# Exploring a minibinder's interface with a cupin

The target is a cupin from Sphingomonadaceae, possibly one domain of the protein: MQTYDAASLQGPVDWSGPTLPAIAGAAVKLRWINSPFRWHRNTGAEVFCVLDGEVDMHVRTGPSAKANVVRLGRGQLMLIEDGEEHVAYPLGEARILVIENEDSE

The starting binder is a helical protein of 71 residues: GAEELLRAYARIRLYGSMKQYERFLPDFLARLARIPDAELRDFLERNTEPEMEQARKAALFELARQRAARQ

The two are predicted to dock like this:
């Protein structure tokens, strides 16, 4: 067995952390974040779960659509549907769990 | 040197996919750890534009790591 402690994740750089072995074709990622990466369009569904800190999730149905902004705190998660675009804006540091297709970009 | 590596990091943060970033990161961190303190400080002085923000953060993190290791 292996254990992971998201609370102890600290850098070394933004969007870093371990990728666990895939489960039934889904990648499971733990990440330390403290700034946005960029707008991303999902190929398949994604679970974005906040383990520590707060994150403003911006989600839109396409490049011209108005984004919804939903704040997630510890213990809250979002299902991002196939084809939705999103970008995460952490409020300071955050530690997150991402579950998505292992072939996702 | 420091300039070449940290500018490559900046480019992938601006234009790369998350997968490209994840593949890039292990080699980047290994090379970053070998850059002398003086080169990291010189990079920070010379690269103040907004596009280099993430590269500056990476350089500052490495400087802090090197300082802690000397104690």
């Amino acid at each position: 067995m292996q254990t992971y402690d998201a609370a102890s994740l600290q850098g070394p750089v933004d969007w870093s952390g371990p990728t666990l072995p895939a489960i039934a074709g889904a990648a499971v990622k733990l990440r330390w974040i403290n700034s946005p990466f960029r707008w991303h369009r999902n190929t398949g569904a994604e679970v974005f779960c906040v383990l520590d800190g707060e994150v403003d999730m911006h989600v839109r149905t396409g490049p011209s659509a108005k984004a919804n902004v939903v704040r997630l705190g510890r213990g809250q998660l979002m299902l991002i549907e196939d084809g939705e675009e999103h970008v995460a804006y952490p409020l300071g540091e955050a530690r997150i769990l991402v579950i998505e297709n292992e072939d996702s970009e | 040197g420091a300039e070449e590596l940290l500018r490559a990091y900046a480019r992938i943060r601006l234009y790369g996919s998350m997968k490209q970033y994840e593949r890039f990161l292990p080699d980047f961190l290994a090379r970053l750890a070998r850059i002398p303190d003086a080169e990291l400080r010189d990079f920070l002085e010379r690269n103040t534009e907004p596009e280099m923000e993430q590269a500056r953060k990476a350089a500052l993190f490495e400087l802090a790591r090197q300082r802690a290791a000397r104690q």

The target site is mostly loops, including Q10 to S16, N34 to R38 and D103 to E105, with K29, R31 and W32 on strands. All structures and effects here come from computational prediction, not measurement. Each step changes the baseline, the best design so far.

## R13M+E22I

Q: Binder R13, in helix 1, forms a salt bridge with target D14, hydrogen-bonds to the P36 backbone and packs against F37. Binder E22, in helix 2, forms salt bridges with target K29 and R31. Does R13M+E22I weaken binding?

A: Yes, predicted binding falls sharply, and the placement becomes uncertain. Neither hydrophobic replacement can pair with a charge, which probably explains the loss.

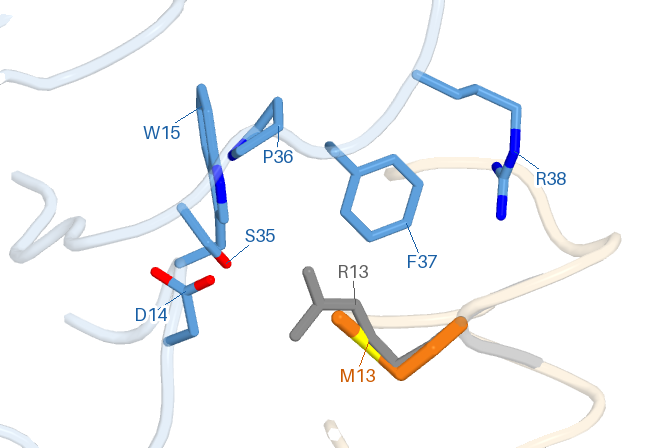
R13M overlaid on the earlier pose near target D14 and F37, with the old side chain gray, the new orange and the target blue. The close-ups each come from a single predicted structure, whose polar contacts are dashed; the discussion ignores those that don't recur across predictions.

## R13S+M18I

Q: Binder M18, in helix 2, rests against target W15 and F37, the latter shared with binder R13. Would you expect R13S+M18I to help engagement?

A: No, it should hinder it. S13 retains only a backbone hydrogen bond to target R38, while I18 touches F37 and H40 but leaves W15. Either loss could matter.

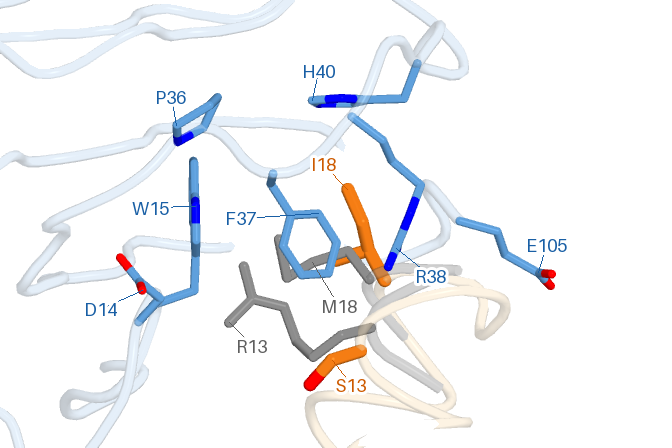
R13S+M18I near target D14, W15, F37 and H40.

## R13D+F61V

Q: Binder R13 pairs with target D14, and binder F61, in helix 4, covers target P12. Does R13D+F61V compromise binding?

A: Yes, predicted binding suffers. V61 still touches P12, so suspicion falls on D13, which replaces a salt bridge with a like charge.

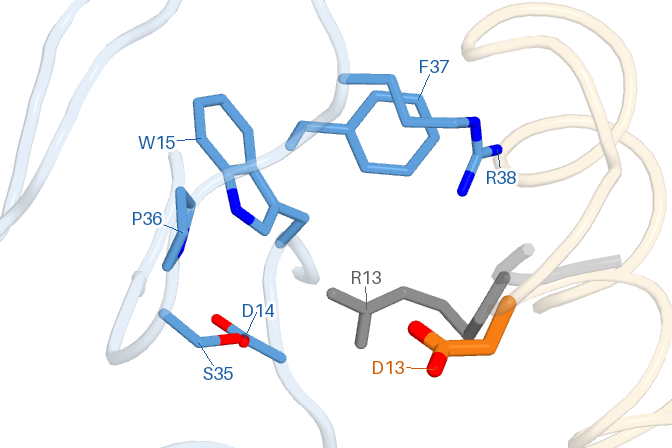
R13D near target D14, P36 and F37.

## Y15R+E22Y

Q: Binder Y15, in helix 1, grazes target R38, while binder E22 pairs with target K29 and R31. What does Y15R+E22Y do to the complex's strength?

A: Nothing notable is predicted, and the baseline stays. R15 remains peripheral. Y22 lies against both basic residues and hydrogen-bonds to R31, perhaps compensating for the salt bridges.

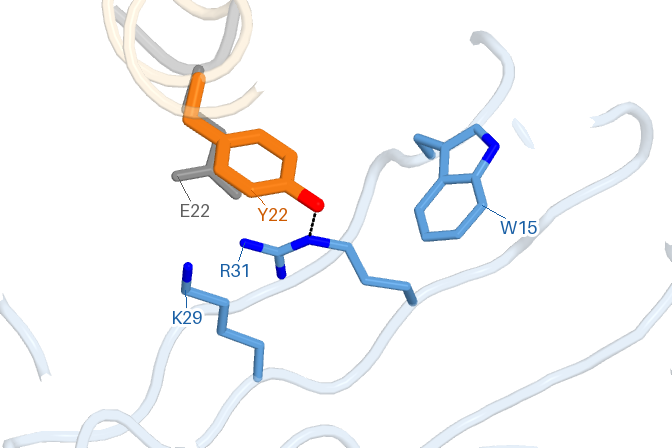
E22Y beside target K29 and R31.

## M18T+Q54I

Q: Binder M18 contacts target W15 and F37, and binder Q54, in helix 4, hydrogen-bonds to target S35. Does M18T+Q54I weaken binding?

A: Yes, in the prediction, though the pose is unreliable. Threonine may be too short to cover both aromatic rings, but I54 could also contribute.

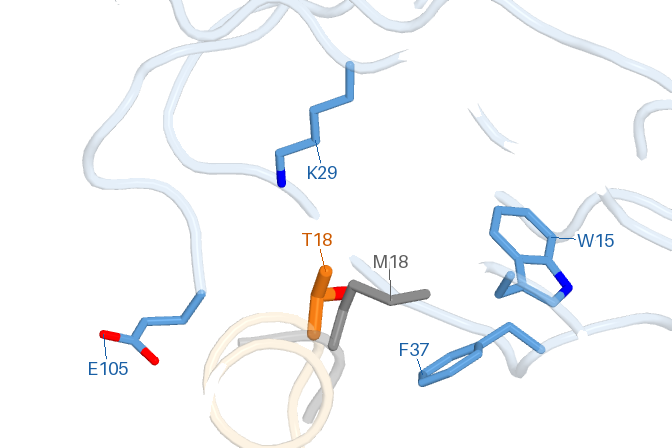
M18T near target W15 and F37.

## S17I+E22K

Q: Binder S17, in a loop, brushes target F37 and R38, and binder E22 faces target K29 and R31. Should S17I+E22K help engagement?

A: No, it should hinder it greatly, and no dependable pose emerges. Repulsion between K22 and the basic pair is a likely cause.

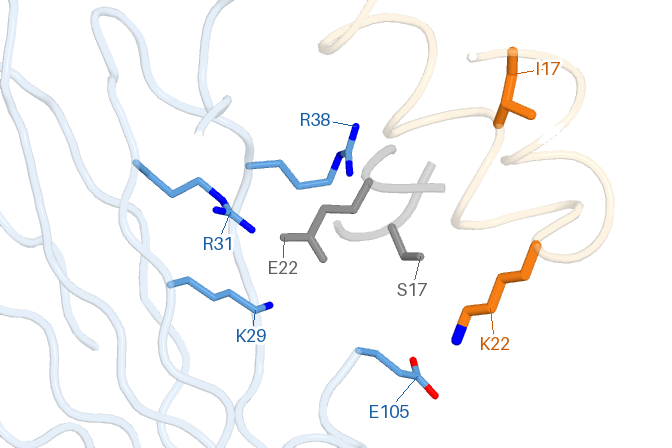
S17I+E22K overlaid on the earlier pose near target K29, R31, R38 and E105.

## R13S+L25M

Q: Binder R13 reaches target D14, P36 and F37, while binder L25, in helix 2, meets target V13 and S16. Does R13S+L25M compromise binding?

A: Yes, modelled binding is weaker. S13 again keeps only its backbone bond, and M25 loses S16. Both designs with R13S decline, suggesting that arginine's side chain matters.

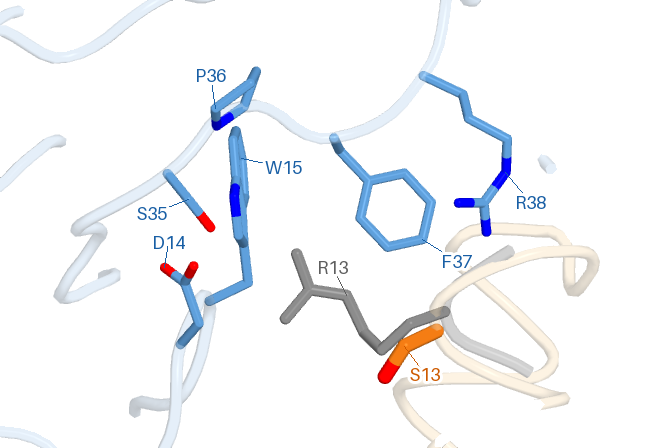
R13S near target D14, P36 and F37.

## E22V+A58E

Q: Binder E22 pairs with target K29 and R31, and binder A58, in helix 4, skims target V13. What does E22V+A58E do to the complex?

A: It is predicted to weaken it greatly, leaving the placement doubtful. Valine offers the basic pair no polar partner, and E58 may sit poorly beside hydrophobic V13.

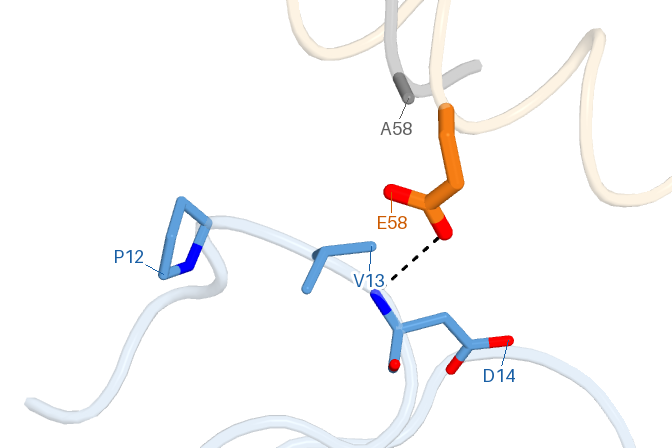
A58E near target P12, V13 and D14.

## L25P+F61L

Q: Binder L25 rests on target V13 and S16, and binder F61 on target P12. Does L25P+F61L weaken binding?

A: Yes, severely in the prediction, with no trustworthy pose. Proline lacks the backbone NH that helices rely on, so it may distort helix 2.

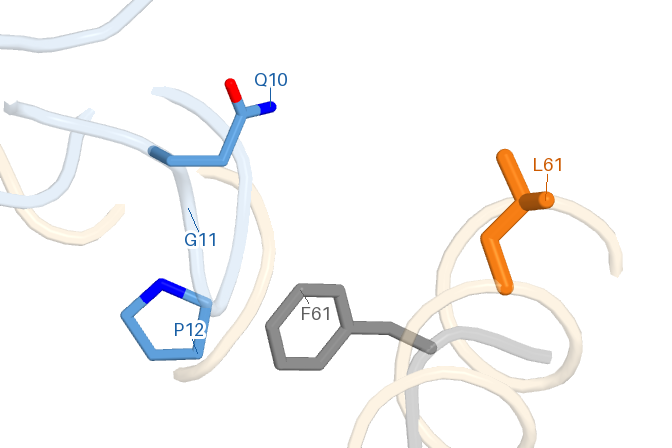
F61L overlaid on the earlier pose near target Q10, G11 and P12.

## L14E+F61R

Q: Binder L14, in helix 1, hydrogen-bonds through its backbone to target R38, while binder F61 covers target P12. Would you expect L14E+F61R to help?

A: Yes, it should, and it becomes the baseline. E14 keeps the backbone bond. R61 packs against target P12 and W32 and hydrogen-bonds to the P12 backbone, while binder Y9 gains target V13. Arginine's long stem and polar tip may suit this loop, though the changes are not tested separately.

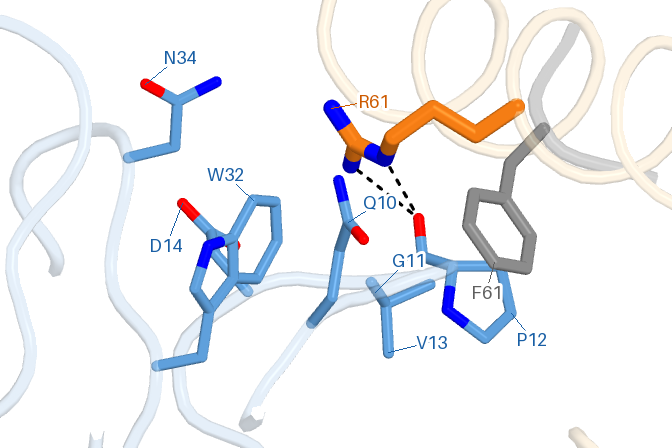
F61R near target P12 and W32.

## Y15M+A58I

Q: Binder Y15 grazes target R38, and binder A58 lightly touches target P12 and V13. Does Y15M+A58I compromise binding?

A: Yes, predicted binding drops. M15 stays peripheral. Binder I58 and L29 now press on target V13, while binder Y9 leaves it. These contacts do not clearly explain the decline.

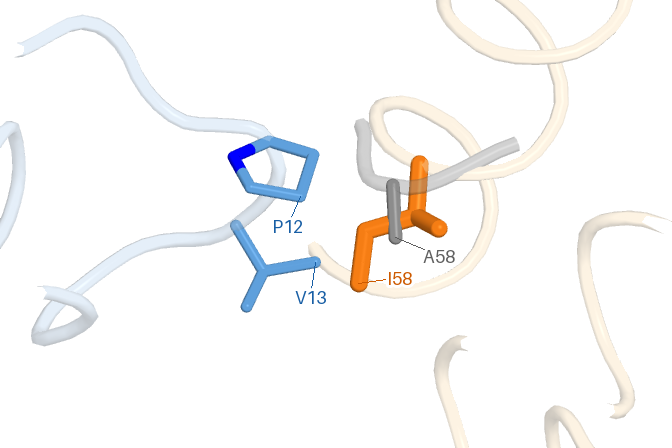
A58I beside target P12 and V13.

## Y15H+Q54M

Q: Binder Y15 lies at the edge of target R38, and binder Q54 hydrogen-bonds to target S35. What does Y15H+Q54M do to the complex?

A: It strengthens the modelled complex and is carried forward. H15 only brushes R38, and M54 only brushes target D14 and S35. The contacts leave the gain unexplained, but the Q54 hydrogen bond appears dispensable.

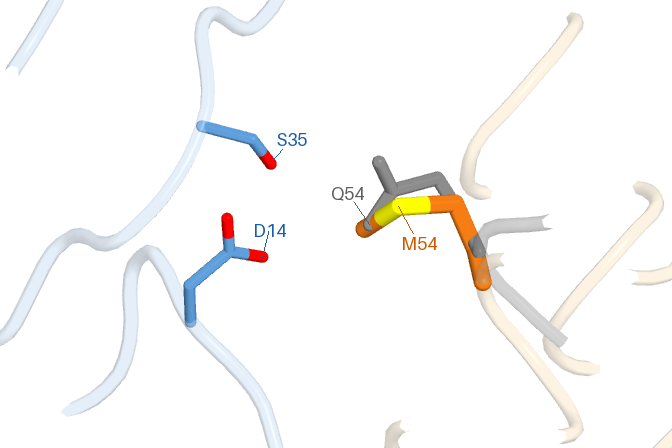
Q54M near target D14 and S35.

## A58V+R61I

Q: Binder A58 skims target P12 and V13, while binder R61 lies against target P12 and W32. Does A58V+R61I weaken binding?

A: No, predicted binding looks unaffected, and the baseline stays. V58 meets target V13, and I61 covers G11 and P12. Added hydrophobic packing may offset losing W32.

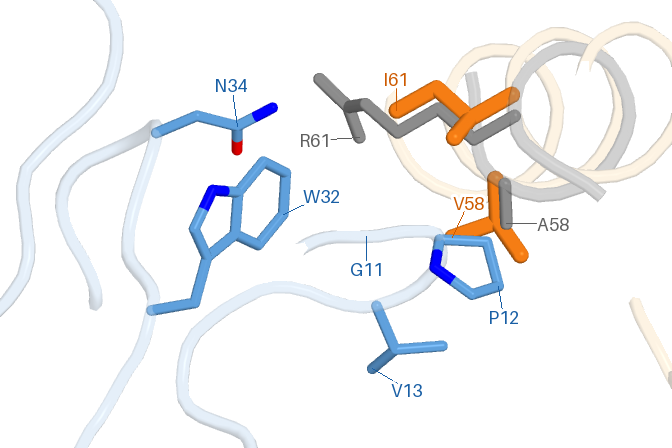
A58V+R61I near target G11, P12, V13 and W32.

## R13A+M18S

Q: Binder R13 now bonds to target S35 as well as D14 and P36, and binder M18 covers target W15 and F37. Should R13A+M18S help engagement?

A: No, it should hinder it badly. Both small replacements make only glancing contact, probably too short to reach the acidic and aromatic partners.

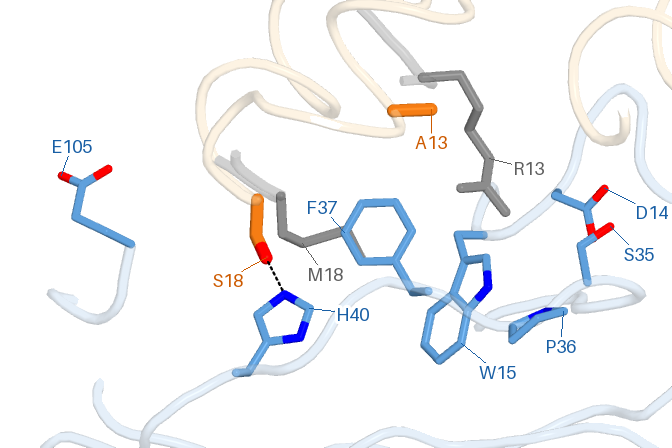
R13A+M18S near target D14, W15 and F37.

## R13N+E22Q

Q: Binder R13 pairs with target D14, and binder E22 with target K29 and R31. Does R13N+E22Q compromise binding?

A: Yes, the predicted loss is large and the pose uncertain. Amides can hydrogen-bond, but apparently cannot replace both charges at once.

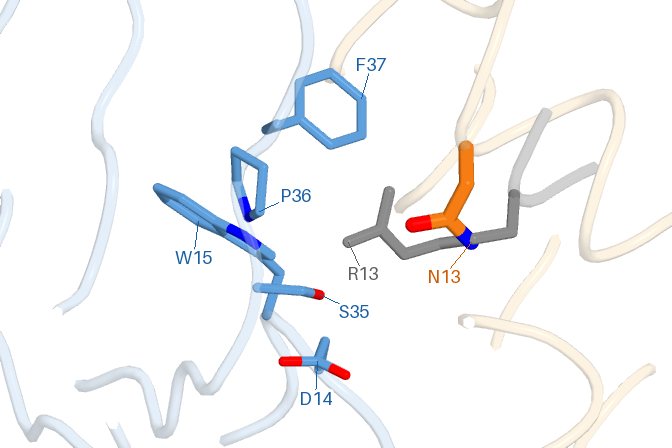
R13N near target D14, S35 and F37.

## L25I+L29I

Q: In this baseline, binder L25 touches target S16, and binder L29, also in helix 2, touches target P12. What does L25I+L29I do to the complex?

A: Little, by prediction, so it is not kept. Both isoleucines meet target V13, with I25 retaining S16 and I29 leaving P12. Similar size and hydrophobicity probably make the exchange tolerable.

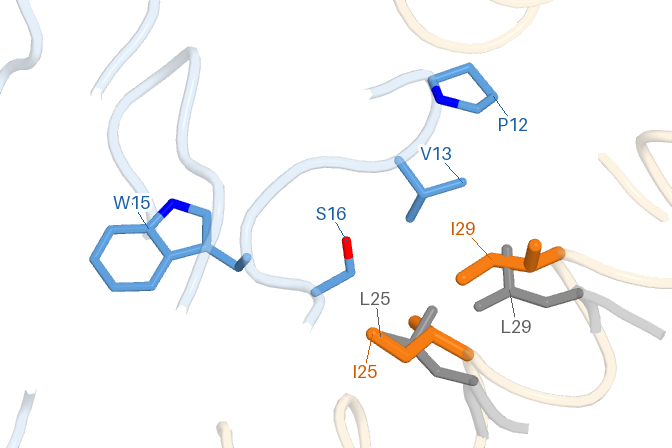
L25I+L29I near target P12, V13 and S16.

## E22D+E62Q

Q: Binder E22 forms salt bridges with target K29 and R31, while binder E62, in helix 4, grazes target P12. Does E22D+E62Q weaken binding?

A: No, it strengthens predicted binding and becomes the baseline. D22 keeps the salt bridges, and Q62 remains marginal. Binder L25 regains target V13, and binder R65 settles against target G11 and P12. The shorter acid may allow a closer fit, though Q62 could contribute.

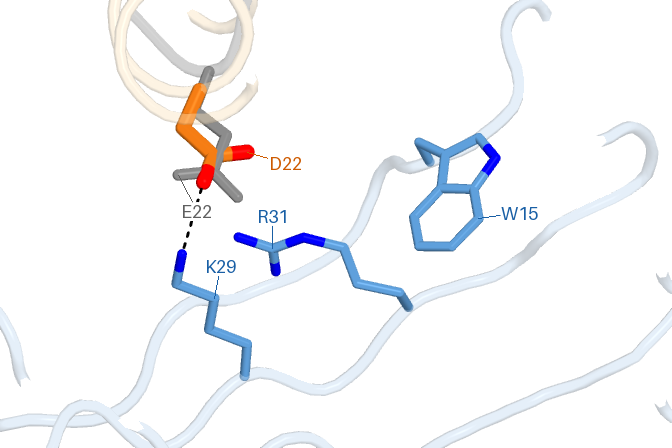
E22D beside target K29 and R31.

## R13E+F28L

Q: Binder R13 pairs with target D14, and binder F28, in helix 2, rests on target V13. Would you expect R13E+F28L to help?

A: No, it should hinder engagement greatly, and the placement is unreliable. E13 probably repels target D14, obscuring any effect of L28.

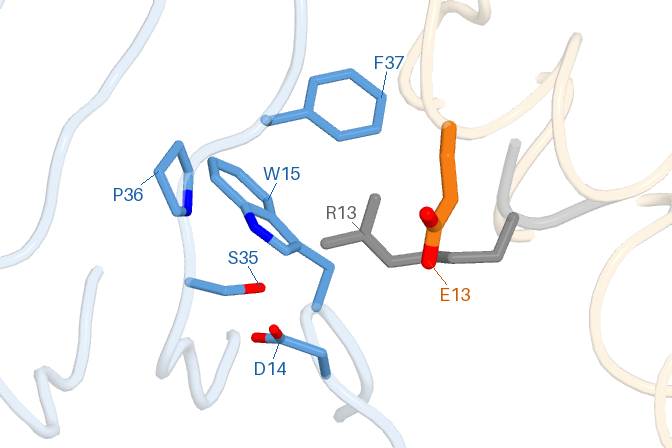
R13E near target D14 and F37.

## E14Q+L25F

Q: Binder E14 bonds through its backbone to target R38, and binder L25 contacts target V13 and S16. Does E14Q+L25F compromise binding?

A: Yes, computed binding weakens. Q14 keeps the backbone bond, while F25 leaves V13 for target G17 and R31, retaining S16. The ring may fit poorly, or losing a negative charge near R38 may matter.

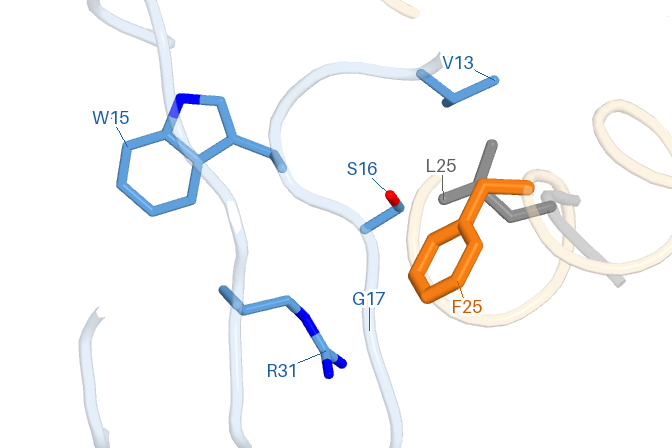
L25F near target V13, S16, G17 and R31.

## The resulting design

The best design carries L14E+Y15H+E22D+Q54M+F61R+E62Q, has a confidently modelled interface and is predicted to bind far better than the start: GAEELLRAYARIREHGSMKQYDRFLPDFLARLARIPDAELRDFLERNTEPEMEMARKAALRQLARQRAARQ

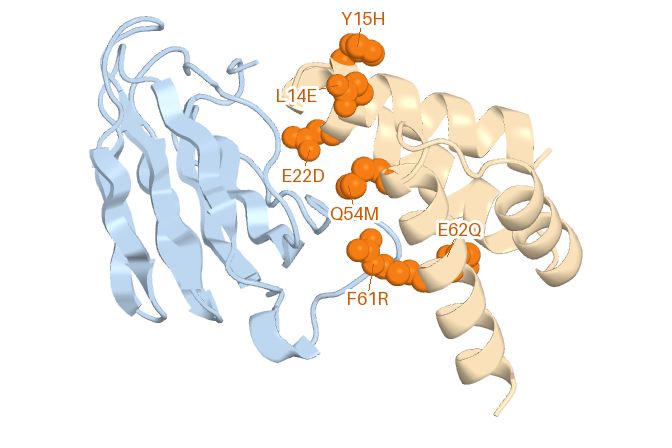
The final complex, with the target pale blue, the binder pale orange and changed side chains as orange spheres.

## What this target wants

The predictions favor arginine at binder position 13, reaching target D14, S35, P36 and F37. Every design replacing it declines, although each includes another change. At binder 22 they favor an acid facing target K29 and R31, with aspartate in the best design and tyrosine apparently tolerated.

Binder M18 and Y21 supply large side chains against target W15 and F37, and the binder backbone around 13 to 16 holds target R38. The target's G11 to V13 stretch takes packing from binder Y9, L25, F28, L29, L32, R61 and R65. Leucine or isoleucine suits binder 25 and 29, while 61 accepts arginine or, alongside V58, isoleucine.

The predictions argue against acidic or short residues at binder 13, shortening M18, lysine or aliphatic residues at 22, and proline or phenylalanine at 25. Because the changes come in pairs, each warning remains an inference.